The surface the binder covers on its target, a hemerythrin-like domain-containing protein from the Microgenomates group, is mostly helical: a hydrophobic patch bordered by charged, largely acidic side chains. All structures and binding effects here come from computation, not measurement.

Target: MDIFYDHIILIHEIHSEVEMLDVSEKDKKEMVQLIEETIHQRILHIILDHLHKDHHEEFLTRFQAAPQDGALLDFLKGKVADIEERIKEAAEEVKYELLKELRKHTSK

Starting minibinder: SNYNFFLEHFAVMLPLFVLGRAVDNAEEAGEMSAEKAEELRKKIRSLMAKARAIKRNYLGGPDFLNNPSAYDTPEGKALIAAVEDLMEEVRAN

Predicted complex (target, then binder):
């Protein structure tokens, strides 16, 4: 699913790490889904943490209706000046944690 | 928070995926009998089903936004321990 912040977080970078694992193709698909859920949940948490509560319902309603709508990023930038930087930082932090988990189970 | 759950769930599911392939590889290489491989697969499937049930309950529960971790429960801790035990069992064989 395309998300309005996908260009900021480069989520496909961690997908290549999954493709190198010796697991079944079916299991790779489930792993990618779990990775995407983990990253997106962290990003949504950061957004709601920094977005004033009065804007939460509008943001969530618009996100649920059209998660790919670039106007959502413009909306957030109008309310939280450094939101793009916060999204980038959160994505890098959670990608690092996911890579740590993956490396526990790779040979050598 | 919800972030911790998803990372914890990934940390449970990942070793089970890896173990499933490790069992397949060992059987294909003749290093594990078909009988032992099926025994281990049943254990892996059982643990995966428990982890998926924990996720369903977490996401479907009325308090999932307010629940800091579904794995910080007796059931979640038992599942984590069982995954660790299974990794040791497969490593020992």
């Amino acid at each position: 699913m395309d998300i309005f912040y996908d260009h900021i977080i480069l989520i496909h970078e961690i997908h290549s790490e999954v493709e190198m694992l010796d697991v079944s193709e079916k299991d790779k698909k489930e792993m990618v889904q779990l990775i995407e859920e983990t990253i997106h949940q962290r990003i949504l948490h950061i957004i709601l943490d920094h977005l004033h509560k009065d804007h939460h319902e509008e943001f969530l309603t618009r996100f649920q209706a059209a998660p790919q709508d670039g106007a959502l990023l413009d909306f957030l930038k109008g309310k939280v000046a450094d939101i793009e930087e916060r999204i980038k930082e959160a994505a890098e932090e959670v990608k690092y944690e996911l890579l740590k988990e993956l490396r526990k189970h790779t040979s050598k | 928070s919800n972030y911790n759950f998803f990372l914890e769930h990934f940390a449970v599911m990942l070793p089970l995926f890896v173990l499933g392939r490790a069992v397949d590889n060992a059987e294909e290489a003749g290093e594990m009998s078909a009988e032992k491989a099926e025994e281990l697969r049943k254990k892996i499937r059982s643990l995966m089903a428990k982890a998926r049930a924990i996720k369903r309950n977490y996401l479907g529960g009325p308090d999932f936004l307010n629940n800091p971790s579904a794995y910080d429960t007796p059931e979640g801790k038992a599942l984590i321990a069982a995954v660790e035990d299974l990794m040791e069992e497969v490593r020992a064989n």

Each variant is compared with the template, the best design so far. Swapped residues are the binder's, and the partners they touch are the target's.

We begin with Phe6 to Arg and Phe17 to Tyr, in helix 1. Phe6 lies against Glu37, Thr38 and Gln41, and Phe17 against Asp27, Glu30 and Met31. The pair is computed to be unfavorable. Tyr17 adds a hydrogen bond to Glu30, which perhaps cannot offset Arg6 losing Glu37.

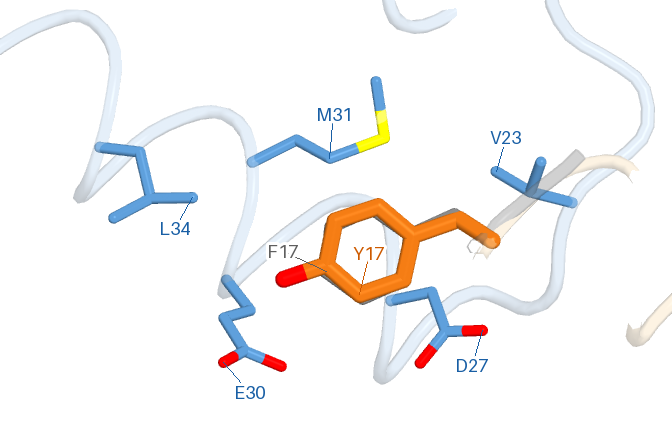
Phe17 to Tyr near Asp27, Glu30 and Met31, with the old side chain gray, the new orange and target residues blue. In every panel, a dashed line is a polar contact in that particular model; the text goes by what most predictions agree on, which may be fewer bonds.

Val18 to Gln changes a contact with His105, and Arg21 to Tyr replaces a residue that touches Val23 and salt-bridges Asp22. The computed effect is unfavorable. Gln18 hydrogen-bonds to His105, but Asp22 loses both the bridge and its hydrogen bond from binder Asn25, a likely cost.

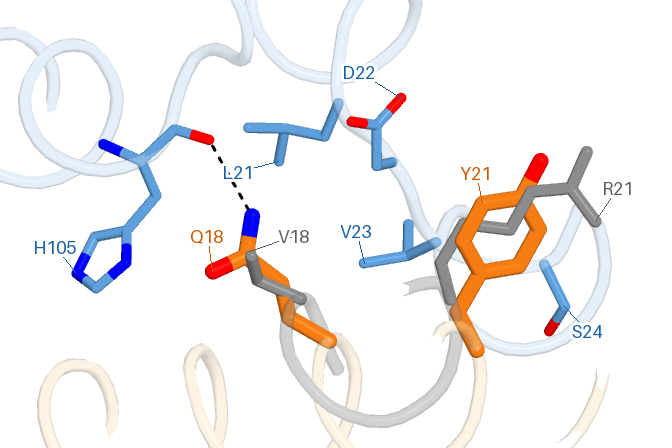
Val18 to Gln and Arg21 to Tyr beside Asp22, Val23 and His105.

Met13 to His, Pro15 to Tyr and Arg21 to Tyr alter residues that respectively cover Leu34, graze His105 and pair with Asp22. This variant is computed to be strongly unfavorable. No reliable bound arrangement emerges, so contacts cannot explain why.

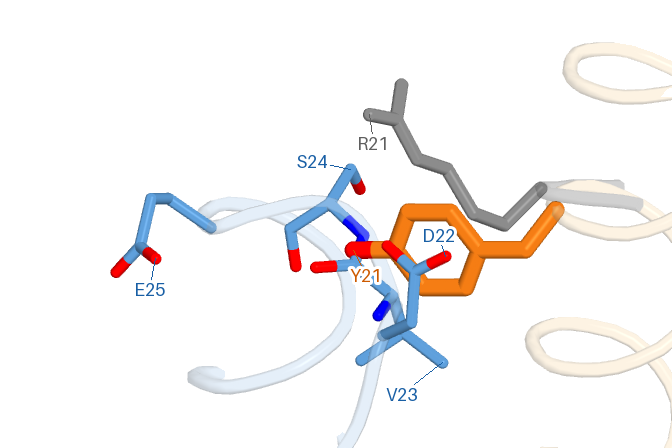
Arg21 to Tyr near Asp22 and Val23, overlaid on the template's pose.

Phe6 to Gly removes the ring lying on Glu37, Thr38 and Gln41, while Gly20 to Lys fills a position with no regular partner. Computed to be favorable, this becomes the template. The Gly6 backbone hydrogen-bonds to Thr38, and Lys20 salt-bridges Asp27. Closer approach of the helix, charge pairing or both may help.

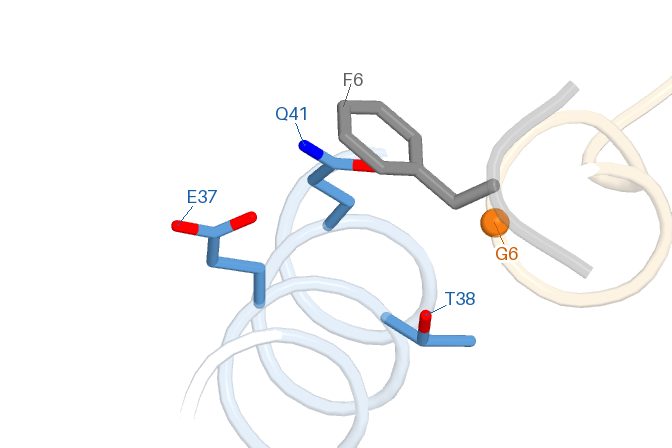
Phe6 to Gly beside Glu37, Thr38 and Gln41.

Next come Phe10 to Leu and Pro15 to Leu. Phe10 nestles among Met31, Ile35, Leu98, Glu101 and Leu102, while Pro15 grazes His105. The prediction is unfavorable. Leu15 still only grazes, and Leu10 gains Leu34 but loses Glu101 and Leu102, suggesting that leucine is too small to span the patch.

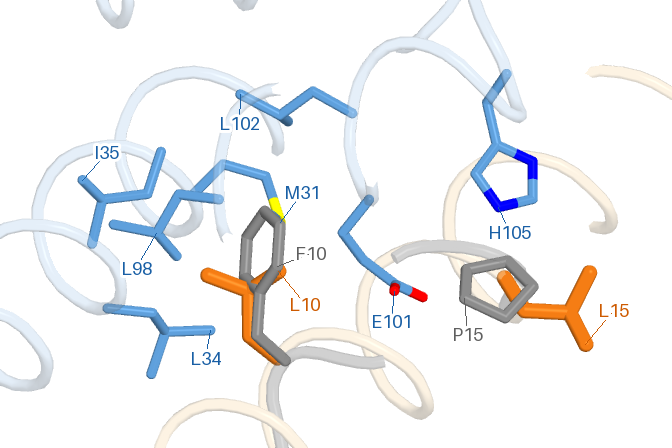
Phe10 to Leu and Pro15 to Leu with Met31, Ile35, Leu98, Leu102 and His105.

Leu7 to Arg, Arg52 to His and Met87 to Ser fall in helices 1, 2 and 4. Leu7 touches Thr38, Val94, Glu97 and Leu98, Arg52 bridges to Glu30, and Met87 hardly reaches His105. Together they are computed to be unfavorable. Arg7 keeps only Glu97 and sits near positive Arg42, while His52 loses the bridge; either could hurt.

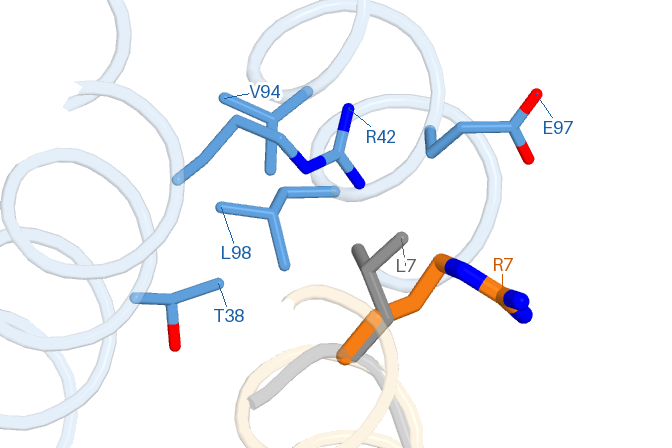
Leu7 to Arg among Arg42, Glu97 and Leu98.

Asn4 to Gln changes a marginal neighbor of Arg42, and Lys20 to Tyr replaces the partner of Asp27. The computed effect is neutral, so the template stays. Neither new residue holds a contact, and binder Gly6 loses its hydrogen bond. New bonds from binder Asn2 to Gln41 and Arg42 may compensate.

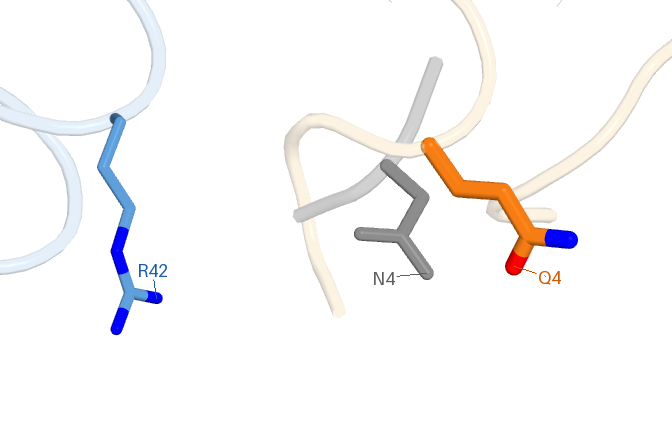
Asn4 to Gln beside Arg42.

His9 to Met and Val18 to Asp, at residues resting on Leu34 and His105 respectively, are computed to be very unfavorable. Both contacts persist, and Asp18 hydrogen-bonds to His105. The cost may lie in partly burying a charge, or in contacts lost by binder Gly6, Leu7 and Phe10.

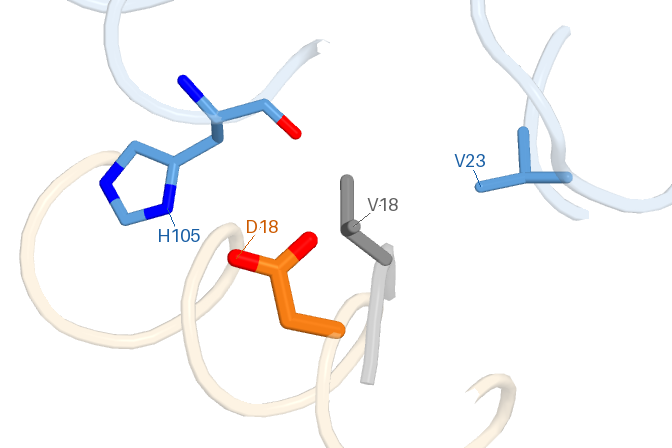
Val18 to Asp near Val23 and His105.

Consider Gly6 to Val, Lys55 to Arg and Leu59 to Ile. Gly6 bonds to Thr38; in helix 2, Lys55 bridges to Glu37 and Leu59 skims Gln41. The computed result is strongly unfavorable. Arg55 keeps the bridge and Ile59 stays peripheral. Val6 touches Thr38 without the backbone bond, so its branched side chain may obstruct close approach.

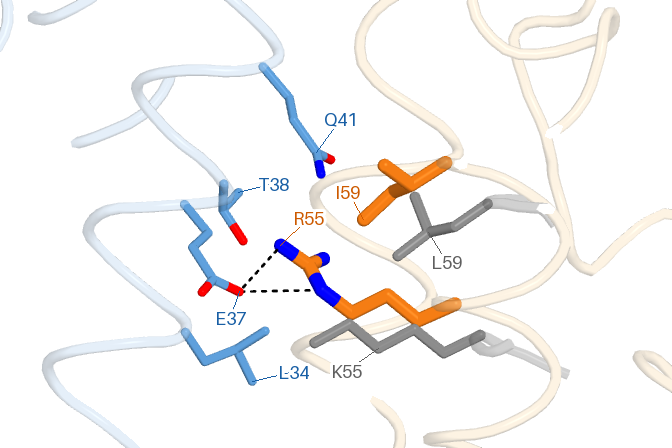
Lys55 to Arg and Leu59 to Ile near Leu34, Glu37 and Gln41.

Leu7 to Glu, Ala11 to Asp and Lys20 to Met replace neighbors of Leu98, Glu101 and Asp27, respectively. The set is computed to be unfavorable. Glu7 bridges to Arg42, but Met20 releases Asp27, and the new acids sit near Glu97 and Glu101, which probably repel them.

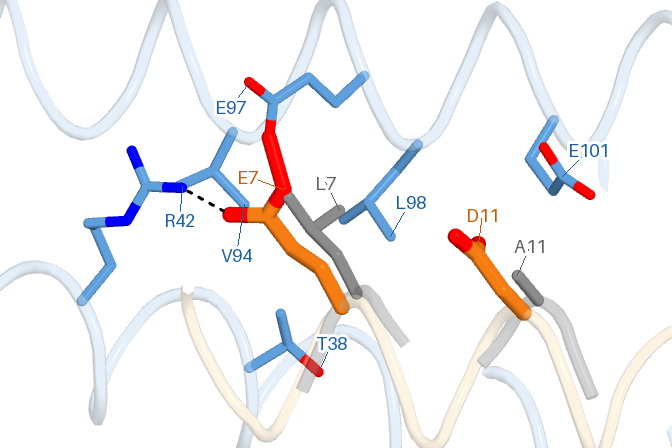
Leu7 to Glu and Ala11 to Asp facing Arg42, Glu97 and Glu101.

Another variant combines Tyr3 to Phe, Met13 to Phe and Leu65 to Gln. Tyr3, in a loop, touches His45 and makes a backbone hydrogen bond with Arg42; Met13 covers Leu34, and Leu65 in helix 3 meets Leu48. The prediction comes out unfavorable. The phenylalanines retain His45 and Leu34, so the lost Arg42 bond or Gln65 leaving hydrophobic Leu48 may be responsible.

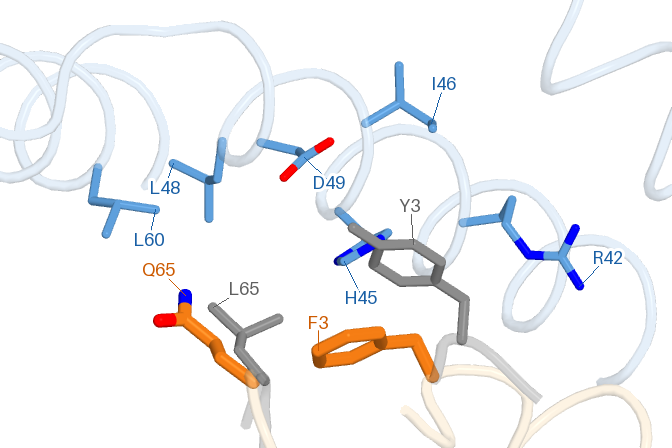
Tyr3 to Phe and Leu65 to Gln with Arg42, His45 and Leu48.

Tyr3 to Phe recurs with Phe5 to Gln and Arg21 to Ile. Tyr3 adjoins Arg42 and His45, Phe5 brushes Gln41, and Arg21 pairs with Asp22. This combination is computed to be highly unfavorable. Phe3 touches Arg42 and Gln5 bonds to His45, but Ile21 keeps only Val23. Losing the bridge, along with contacts from binder Gly6, Leu7 and Phe10, plausibly outweighs the gains.

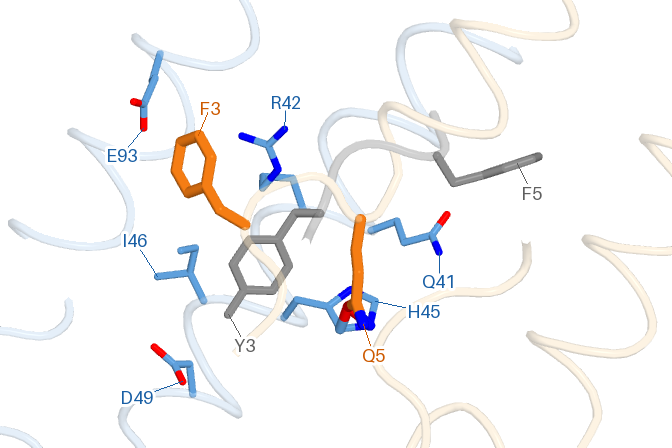
Tyr3 to Phe and Phe5 to Gln near Gln41, Arg42 and His45.

Asn4 to Asp and Asn25 to Lys lie at opposite ends of helix 1, where Asn4 grazes Arg42 and Asn25 hydrogen-bonds to Asp22. They are computed to be neutral and are not kept. Asp4 remains marginal, and Lys25 forms a salt bridge with Asp22, perhaps an even trade for the hydrogen bond.

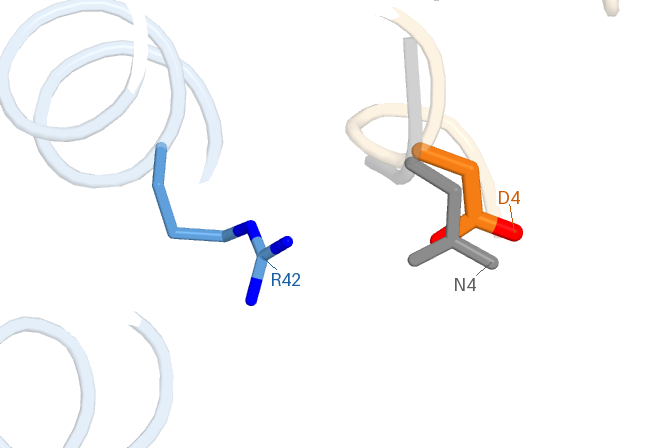
Asn4 to Asp beside Arg42.

Ala11 to Leu, Phe17 to Gly and Lys55 to Glu change the contact with Glu101, the ring over Asp27, Glu30 and Met31, and the bridge to Glu37. The computed outcome is severely unfavorable, and the binder cannot be placed with confidence. Lost ring packing and repulsion from Glu37 are possible causes.

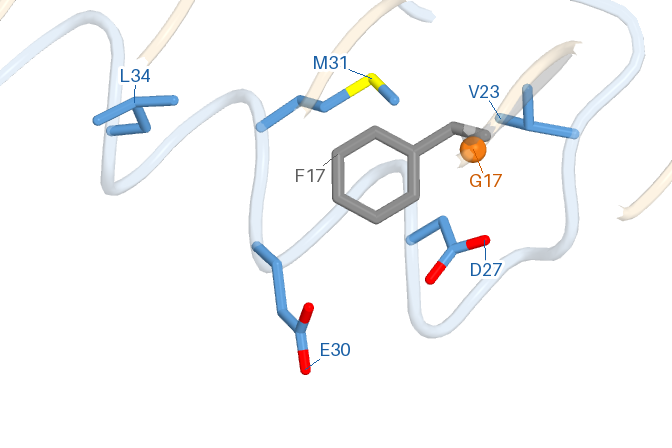
Phe17 to Gly with Asp27, Glu30 and Met31.

Phe10 to Pro alters the ring in the hydrophobic patch, while Arg21 to Lys and Asn25 to Val alter the polar partners of Asp22. The trio is computed to be strongly unfavorable. Pro10 reaches Leu34, Thr38 and Leu98, and Asp22 loses its bridge and hydrogen bond. Proline, lacking a backbone NH, may also distort helix 1.

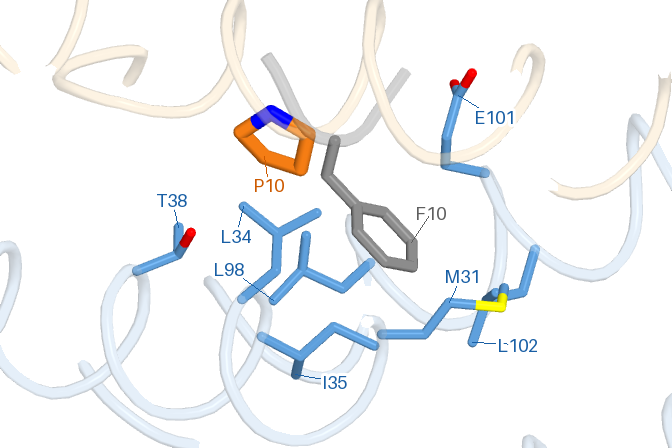
Phe10 to Pro among Leu34, Thr38, Leu98 and Leu102.

Now take Asn4 to Asp, Gly61 to Leu and Pro62 to Leu. Asn4 grazes Arg42, and the other two, where a loop enters helix 3, have no lasting contacts. The variant is computed to be favorable and becomes the template. Asp4 bridges to Arg42, Leu61 meets Glu37 and His40, and Leu62 meets Leu60, Phe63 and Gln64. Binder Phe64 also gains Gln41 and Leu44. Since Asp4 appeared in a neutral variant, the wider packing seems the likelier cause, though no swap is isolated.

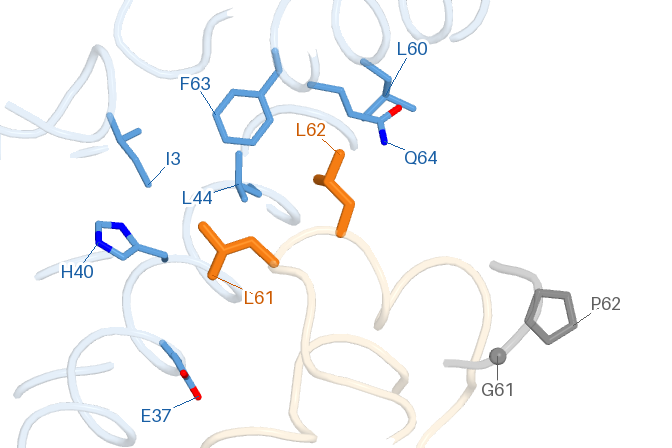
Gly61 to Leu and Pro62 to Leu near His40, Leu60 and Phe63, with the old binder overlaid on the new pose.

Asn25 to Lys replaces a hydrogen-bond partner of Asp22, while Asn66 to Pro and Asn67 to Pro change residues without regular partners at the end of helix 3. The computed effect is unfavorable. Lys25 bridges to Asp22 and the prolines stay out of contact, but binder Lys55, Leu62 and Phe64 lose some packing. The prolines may shift helix 3.

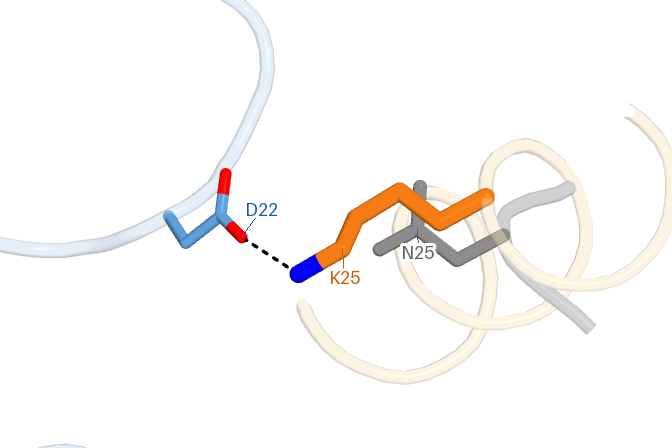
Asn25 to Lys beside Asp22.

The best design overall carries Asn4 to Asp, Phe6 to Gly, Gly20 to Lys, Gly61 to Leu and Pro62 to Leu. It is computed to be favorable relative to the start, with a confidently predicted interface.

Final design: SNYDFGLEHFAVMLPLFVLKRAVDNAEEAGEMSAEKAEELRKKIRSLMAKARAIKRNYLGLLDFLNNPSAYDTPEGKALIAAVEDLMEEVRAN

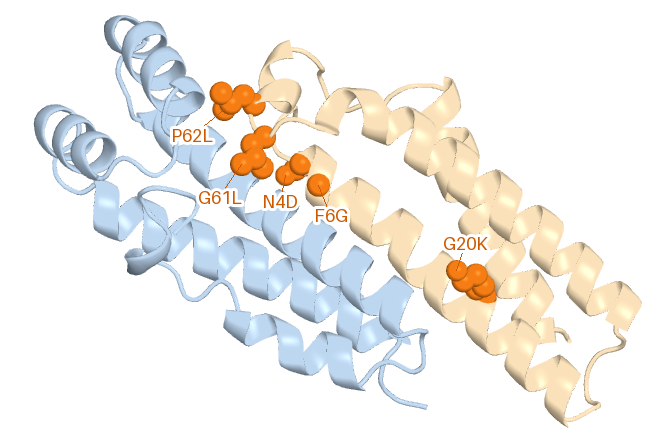
The final complex, with the target pale blue, the binder pale orange and side chains that differ from the start as orange spheres.

Because the swaps come in groups, preferences at single positions are inferences. The predictions favor a hydrophobic face on binder helix 1: a large aromatic at position 10, supported by Leu7, Met13, Leu14, Phe17 and Val18, with glycine at position 6 against target Thr38. They also favor nonpolar side chains at binder positions 61, 62, 64 and 65, extending the interface toward target Leu44, Leu48, Leu60 and Phe63.

Around the rim, they favor complementary charges: binder Arg21 with Asp22, Arg52 with Glu30 and Lys55 with Glu37, with weaker evidence for Lys20 and Asp4. They disfavor charges at binder positions 7, 11 and 18, smaller residues at 10 and 17, and new prolines in or beside the contacting helices, even when a variant gains a polar bond elsewhere.